Editing a nanobody against the Enterococcus helicase BlpT

The target was BlpT, a helicase from Enterococcus, and the sequence used here may represent just one of its domains.

Target sequence: MSEMKLGIRYLEELQKAFSHRLLQTSDEIKFAESLKDCLKQVKQQEKVDNRYYISFERFYQQASLLIGLSTLQLSDEEKQDWLAFRKWHEEVVKPNLHLYGPVII

The binder was a nanobody (VHH) of 119 residues, with the binding loops CDR1, CDR2 and CDR3.

Starting sequence: QVQLVESGGGLVQPGGSLRLSCAASGSISSFVDMGWYRQAPGEQRESVASMDRDGDTEYADSVKGRFTISRDNAKNTVALQMNSLKPEDTAVYYCHAFLIRRGKEYHYWGQGTQVTVSS

Computed backbone of the complex, before any changes:
């Protein structure tokens, strides 16, 4: 199993756990949609390149915002999968993420 | 709990072929990431071929073009077709399965099957 694909497995487990919810709040719906979109995009990509890493970063940013506002609280199972994904993201995605630098905004 | 059972090892002459098979059983409701490792005496266990649950394959450079991993989607079975065998392919071959559950990695190994390539 490639280390570059572990994030897919963590997010698949997170999606399974989250699917047990009755999606009632907009934050729950946004989280579920962002996760679904991330998995769709990374599974369609044949190569591990910058687009691959950006797809994970987009989900990471959205999910971190929703969780940080305290309006979305993860269950114990969901939190285990989220924390494993976050650690993988910090160790694997962040070092390989190509961000456009100081191109004048 | 997952159990892995290998079969198909044996003795062959250089240039010969063998087909290894591995059946996974236990609490598996979907495909898992599976593969083959090998270990020769006095050496570290090394990856030979793998197939993830999405069907993507990887091979060690030393076996590319000679070995083919395949999977039966209706069964939790993975096979390794080994062609153009060389004496350096002599090793115990292990089936391996990998899955992640609740943020934890789970690794399952078979008992191993001996492959010997000798004149």
């Amino acid at each position: 199993m490639s280390e570059m694909k572990l994030g897919i497995r963590y997010l698949e487990e997170l999606q399974k756990a989250f699917s047990h919810r009755l999606l009632q709040t907009s934050d729950e719906i946004k989280f579920a949609e962002s996760l679904k979109d991330c998995l769709k995009q990374v599974k369609q990509q044949e190569k591990v390149d910058n687009r691959y890493y950006i797809s994970f970063e987009r989900f990471y940013q959205q999910a971190s915002l929703l969780i940080g506002l305290s309006t979305l609280q993860l269950s114990d199972e969901e939190k285990q999968d989220w924390l494993a994904f976050r650690k993988w993201h910090e160790e694997v995605v962040k070092p390989n993420l190509h961000l456009y630098g100081p191109v004048i905004i | 709990q997952v159990q892995l059972v290998e079969s198909g090892g044996g003795l062959v002459q250089p240039g010969g072929s063998l087909r290894l098979s591995c059946a996974a059983s236990g609490s598996i409701s979907s495909f898992v990431d599976m593969g083959w490792y090998r270990q020769a005496p006095g050496e570290q266990r090394e990856s030979v071929a793998s197939m993830d649950r999405d069907g993507d394959t990887e091979y060690a450079d030393s076996v590319k073009g000679r070995f083919t991993i395949s999977r039966d989607n209706a069964k939790n079975t993975v096979a390794l077709q080994m062609n153009s065998l060389k004496p350096e392919d002599t090793a115990v071959y292990y089936c391996h399965a990998f899955l992640i559950r609740r943020g934890k990695e789970y690794h399952y190994w078979g008992q191993g099957t001996q492959v010997t390539v000798s004149s």

The site on the target comprised the loop residues M1 and S2 and the helical residues K5, L6, R9, Y10, E12, E13, K43, E77, Q80, D81 and A84. Numbering runs sequentially along each chain rather than following an antibody scheme.

Every structure and outcome below reflects a computer model's view of the interface, and none was measured in a lab. Each variant was made from, and compared with, the best design so far, called the reference. The first reference was the starting nanobody, which could not be placed on the target with confidence.

Variant 1. G103Y put a large aromatic side chain into the binder's CDR3, where the glycine had no assignable contacts. Put simply, the edit was predicted to make the binder stick to the target less tightly. Its placement stayed uncertain, so contacts offered no explanation.

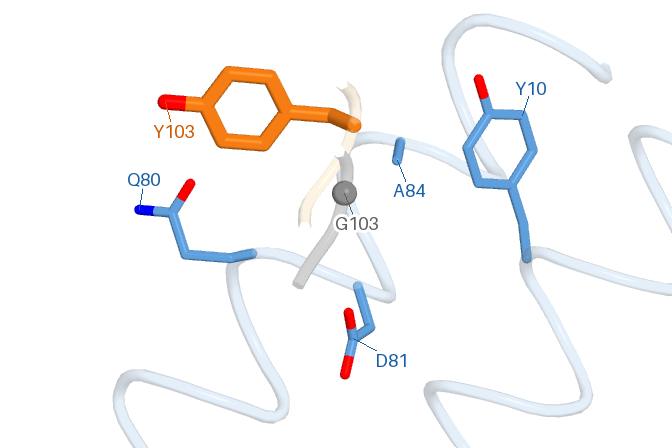
G103Y near target Y10, Q80, D81 and A84, with the old side chain gray, the new one orange and target residues blue, as in all the close-ups. Only one of the repeated predictions is pictured each time, with dashes for its possible hydrogen bonds; a bond that most other predictions lack is treated as absent in the text.

Variant 2. D56Y exchanged an acid in CDR2, with no known partner, for tyrosine. In the model, this likely disfavored complex formation. No reliable pose emerged, leaving open whether the lost charge or the added bulk mattered.

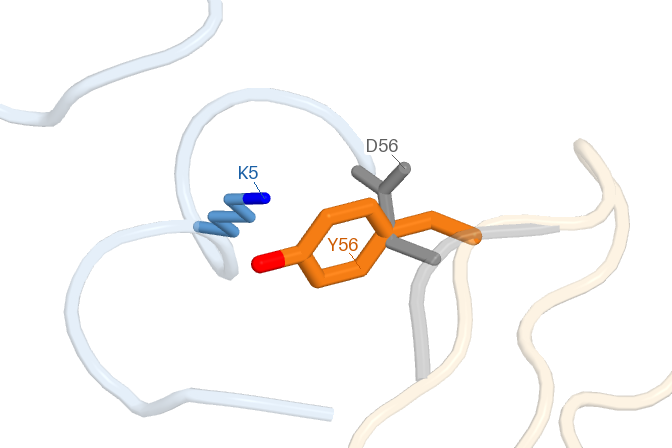
D56Y near target K5.

Variant 3. D56W replaced the same unplaced aspartate with tryptophan. Predicted engagement of the target waned, and the pose remained unresolved. Both aromatics had fared worse than aspartate, suggesting that a small or acidic side chain suited this position.

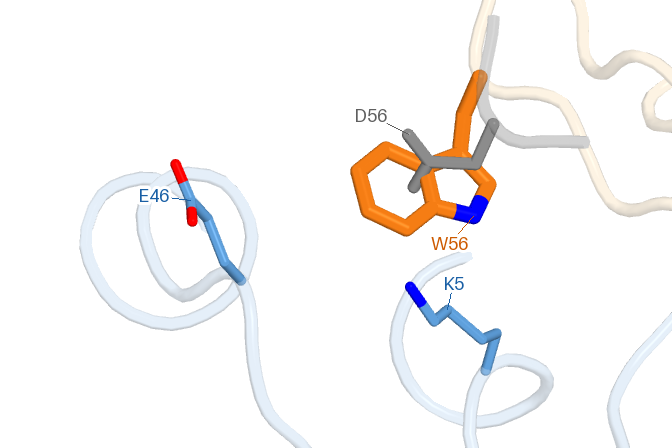
D56W near target K5 and E46.

Variant 4. R101Q turned a CDR3 arginine, whose partners were unknown, into neutral glutamine. The mutant was expected to bind about as avidly as the reference and was not kept. With neither design reliably docked, the tie said little about the arginine's role in a settled interface.

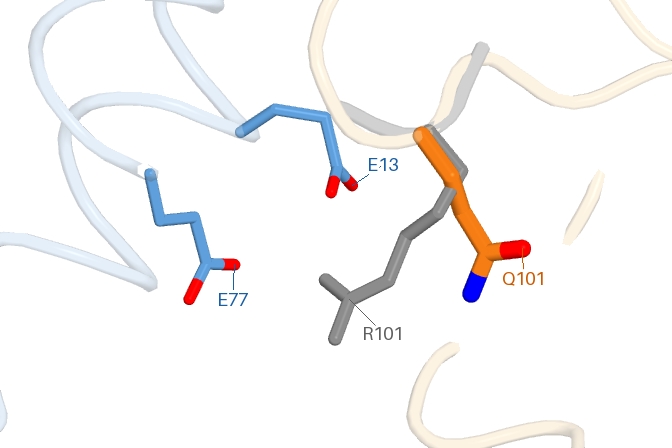
R101Q near target E13 and E77.

Variant 5. G103L gave the CDR3 glycine, still without defined contacts, a branched hydrophobic side chain. In predicted binding, the edit made the binder inferior to the reference. There was no dependable pose, but the result suggested that the trouble here went beyond aromatic rings.

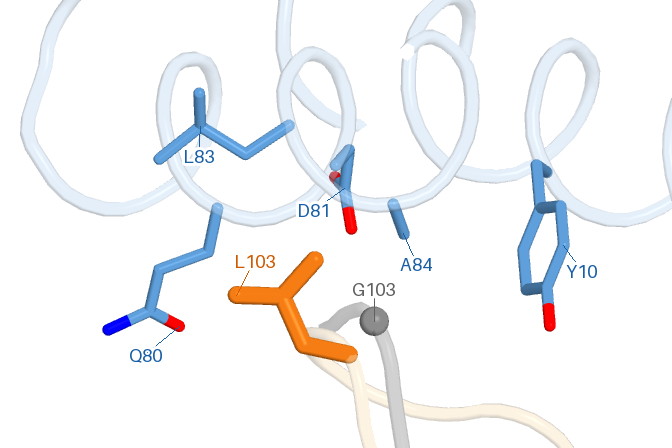
G103L near target Y10, Q80, D81, L83 and A84.

Variant 6. D52L replaced another CDR2 aspartate of unknown role with leucine, which is similar in shape but nonpolar. The modelled binder stuck to the target less tightly and found no clear position. Loss of the carboxylate was a plausible cause, since the site includes the basic residues K5 and R9.

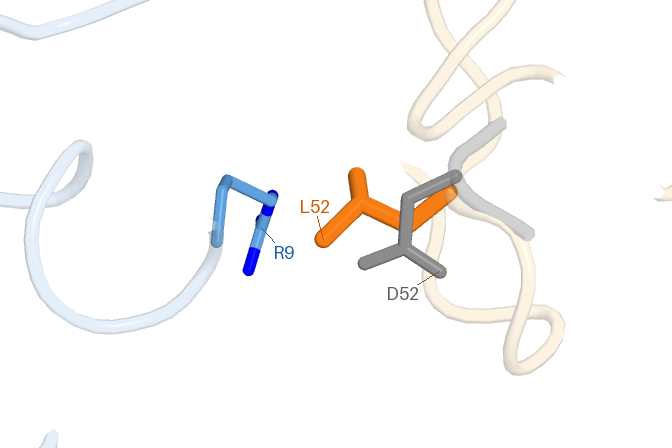
D52L near target R9, with the old binder superimposed on the new pose.

Variant 7. G103T tried a smaller, polar side chain in place of the CDR3 glycine, which had no established partner. The edit was computed to disfavor complex formation. Docking was still ambiguous, and modest size with a hydroxyl group had apparently been no remedy.

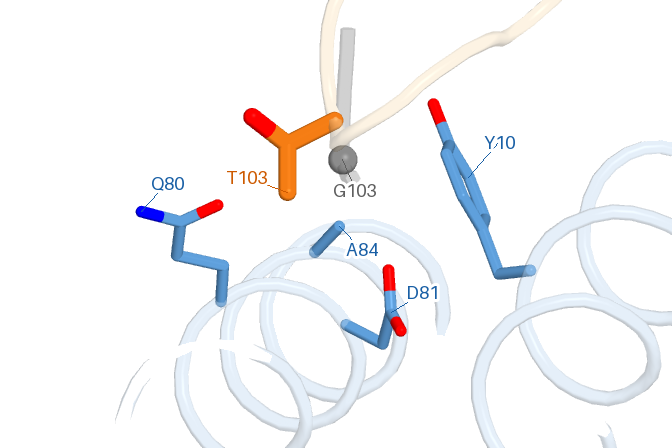
G103T near target Y10, Q80, D81 and A84.

Variant 8. G103D introduced a negative charge at the same unplaced glycine. Modelled engagement of the target weakened, again without a trustworthy pose. Aromatic, aliphatic, polar and acidic replacements had now all lost ground. Glycine permits backbone angles that other residues adopt poorly, so the loop may have needed that freedom, or simply lacked room for a side chain.

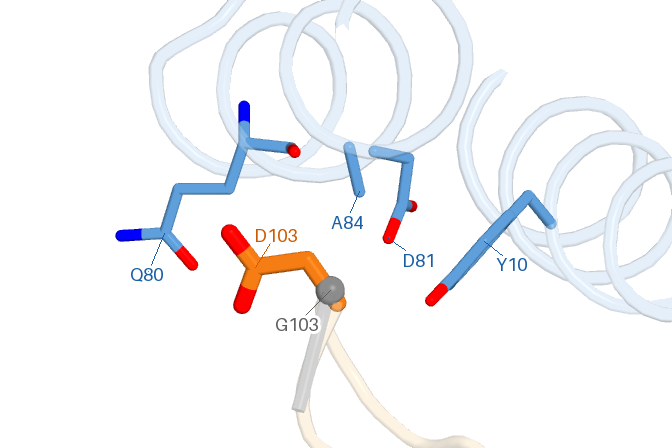
G103D near target Y10, Q80, D81 and A84.

Variant 9. D52I put isoleucine in place of the CDR2 aspartate, whose contacts remained undefined. The mutant was expected to bind less avidly than the reference, and its placement was uncertain. Leucine and isoleucine branch differently, so their shared result pointed more to the missing acid than to a particular shape.

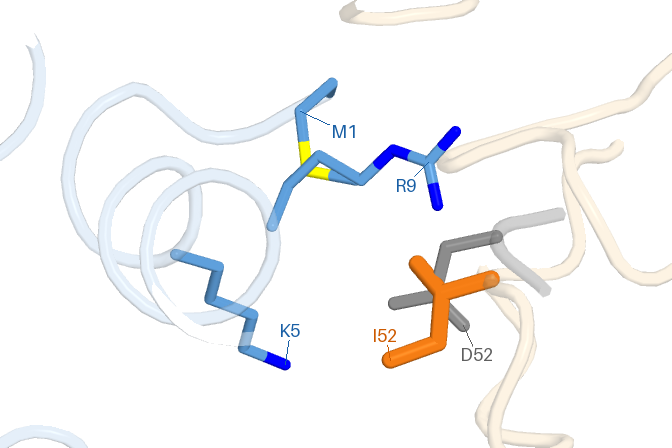
D52I near target M1, K5 and R9.

Variant 10. R53S replaced a long, positive CDR2 side chain, with no assignable contacts, by a small neutral one. In predicted binding, this made the binder superior to the reference, and the variant became the new reference. The nanobody now had a defined pose, in which S53 just grazed target R9 while binder D52 and D56 paired with the target's basic residues. The arginine had probably repelled or crowded that positive patch, so the gain likely owed more to its removal than to the serine's faint contact.

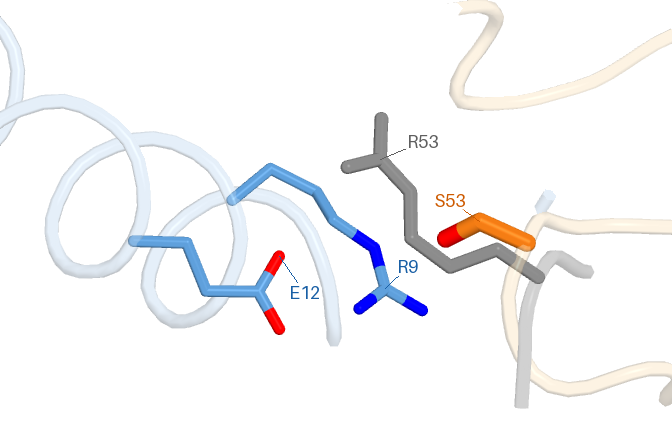
R53S near target R9 and E12.

Variant 11. R102H altered a CDR3 arginine that lay against target E77 and formed a salt bridge with it. The edit was predicted to loosen the binder's hold, and it was dropped. The pose also became uncertain. Histidine is shorter than arginine and mostly uncharged at neutral pH, so it probably could not maintain the pairing with E77.

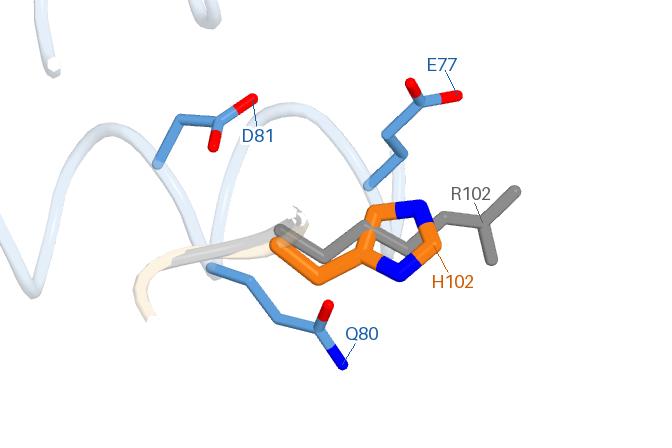
R102H near target E77, Q80 and D81.

Variant 12. D56Y was made again, this time on the R53S reference, where the aspartate formed a salt bridge with target K5. In the model, the edit strongly disfavored complex formation, and the defined pose was lost. Tyrosine cannot supply a countercharge for lysine, which offered a likely reason that also fitted the earlier tyrosine and tryptophan results.

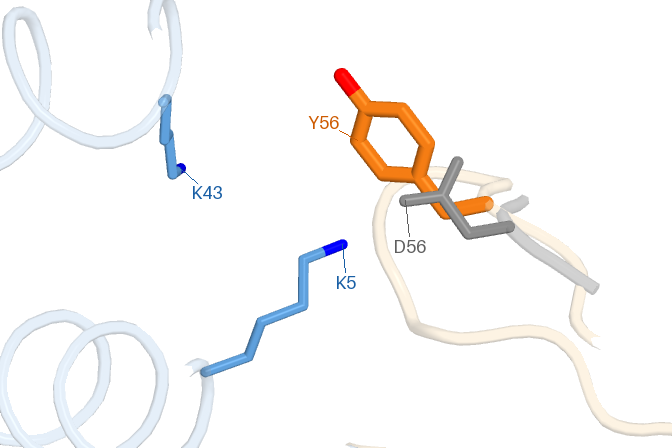
D56Y near target K5 and K43.

Variant 13. D33E lengthened a CDR1 acid that rested against target M1 and hydrogen-bonded to its backbone. Predicted engagement of the target persisted essentially unchanged, so the reference kept D33. Glutamate made the same contacts, suggesting that the position could accommodate an extra methylene group but gained nothing from it.

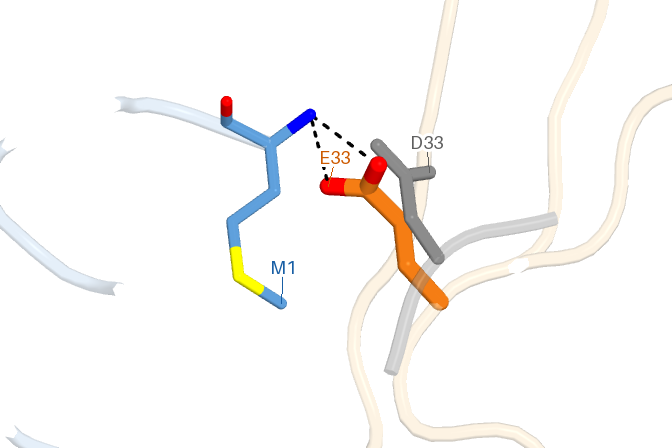
D33E near target M1.

Variant 14. D52Q substituted a neutral amide for the aspartate that formed salt bridges with target K5 and R9. The mutant was expected to bind far less avidly than the reference, and it could no longer be placed reliably. Glutamine is polar, yet it lost ground as leucine and isoleucine had. The negative charge was the most likely requirement, although aspartate's short reach may also have mattered.

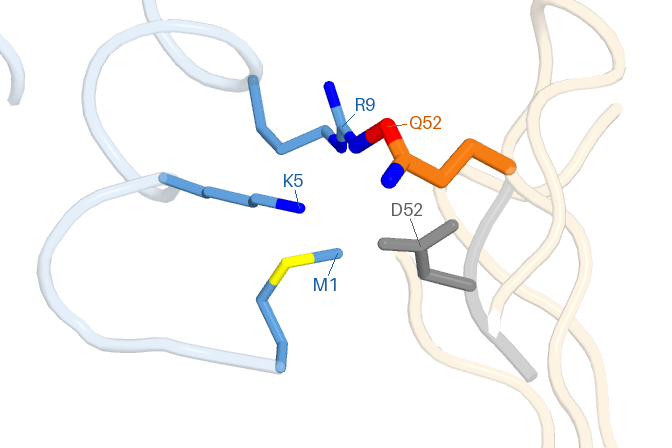
D52Q near target M1, K5 and R9.

Variant 15. E105Q neutralized a CDR3 glutamate that hydrogen-bonded to target Y10. In modelled binding, the edit made the binder superior to the reference, and it was carried forward with R53S. Glutamine retained the hydrogen bond, so the contacts alone did not explain the gain. An amide costs less to shield from water than a carboxylate, which may have helped where the partner, unlike that of D52, carried no charge.

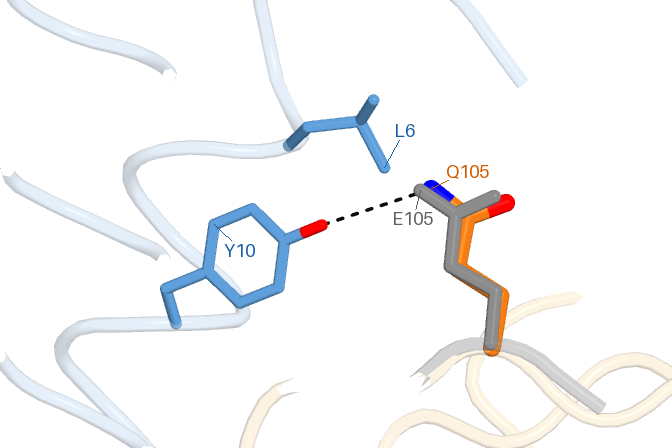
E105Q near target L6 and Y10.

Variant 16. L99R placed a positive charge at a CDR3 position whose leucine made no consistent contact with the target. Put simply, the edit was predicted to make the binder stick more tightly, and it joined the reference. The arginine had no lasting partner on the target either, but binder D52 now also rested against target M1. The benefit was presumably indirect, perhaps through a change in loop shape or overall charge.

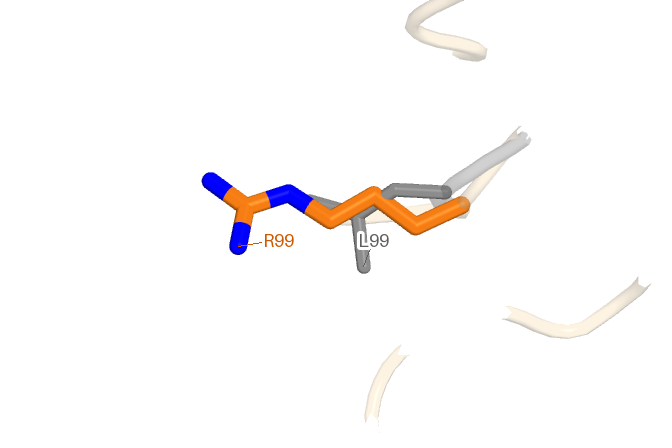
L99R, with no target residue near enough to be drawn.

Variant 17. F98L shrank a CDR3 phenylalanine that nestled against target M1 and L6. The edit was computed to favor complex formation and was kept. Leucine only brushed M1 and no longer reached L6, so added contact could not account for the result. The smaller side chain may have let the surrounding residues settle more comfortably around M1.

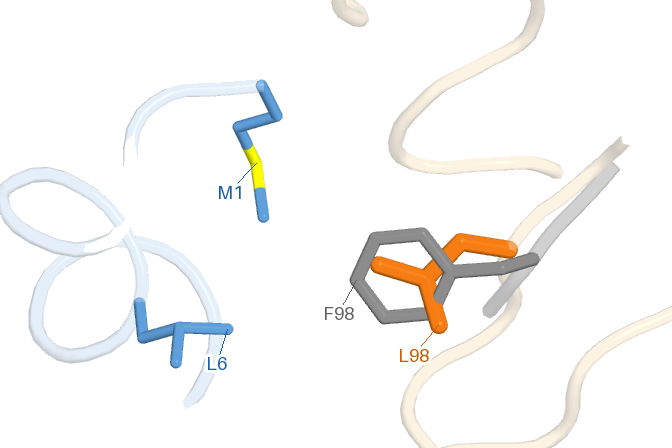
F98L near target M1 and L6.

The best design overall was R53S + F98L + L99R + E105Q. It was predicted to bind far better than the starting nanobody, and its interface was modelled with confidence.

Final sequence: QVQLVESGGGLVQPGGSLRLSCAASGSISSFVDMGWYRQAPGEQRESVASMDSDGDTEYADSVKGRFTISRDNAKNTVALQMNSLKPEDTAVYYCHALRIRRGKQYHYWGQGTQVTVSS

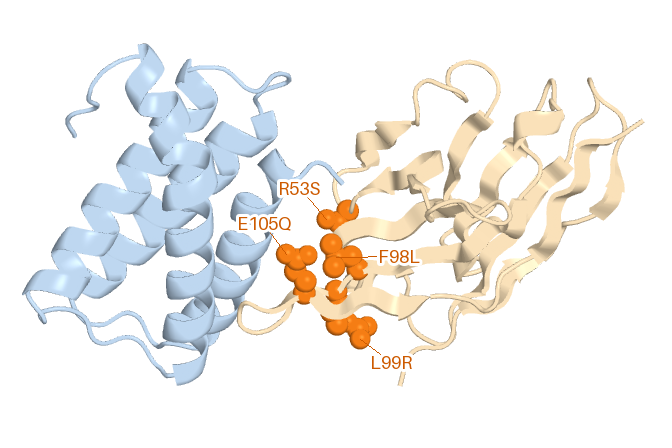
The whole final complex, with the target pale blue, the binder pale orange and the side chains that differ from the start shown as orange spheres.

Against this target, the predictions favored an acidic CDR2 facing the basic residues K5 and R9. Binder D52 and D54 formed salt bridges with both, and D56 with K5, although D54, which was never edited, also lay near the like charge of target E12. Between these acids, small neutral S53 hydrogen-bonded to R9 in the final model.

The target's acidic residues were met by arginines in CDR3. Binder R101 paired with E13 and E77, while R102 paired with E77 and lay against Q80. Of these arginines, only R102 was tested in a defined pose. Next to them, G103 hydrogen-bonded through its backbone to target D81.

Target M1 was held by a mix of packing and polar contacts. Binder V32, D33, D52 and E58 lay against it, D33 and S50 hydrogen-bonded to its backbone, and E58 did the same with target S2. Binder V32 also packed against R9, I100 covered R9 and Y10, and Q105 hydrogen-bonded to Y10.

The predictions therefore favored aspartate at binder positions 52 and 56, serine at 53, either acid at 33, leucine over phenylalanine at 98, arginine at 99 and 102, glycine at 103 and a neutral amide at 105. They argued against arginine at 53, uncharged replacements at 52, aromatics at 56, histidine at 102 and every side chain tried at 103.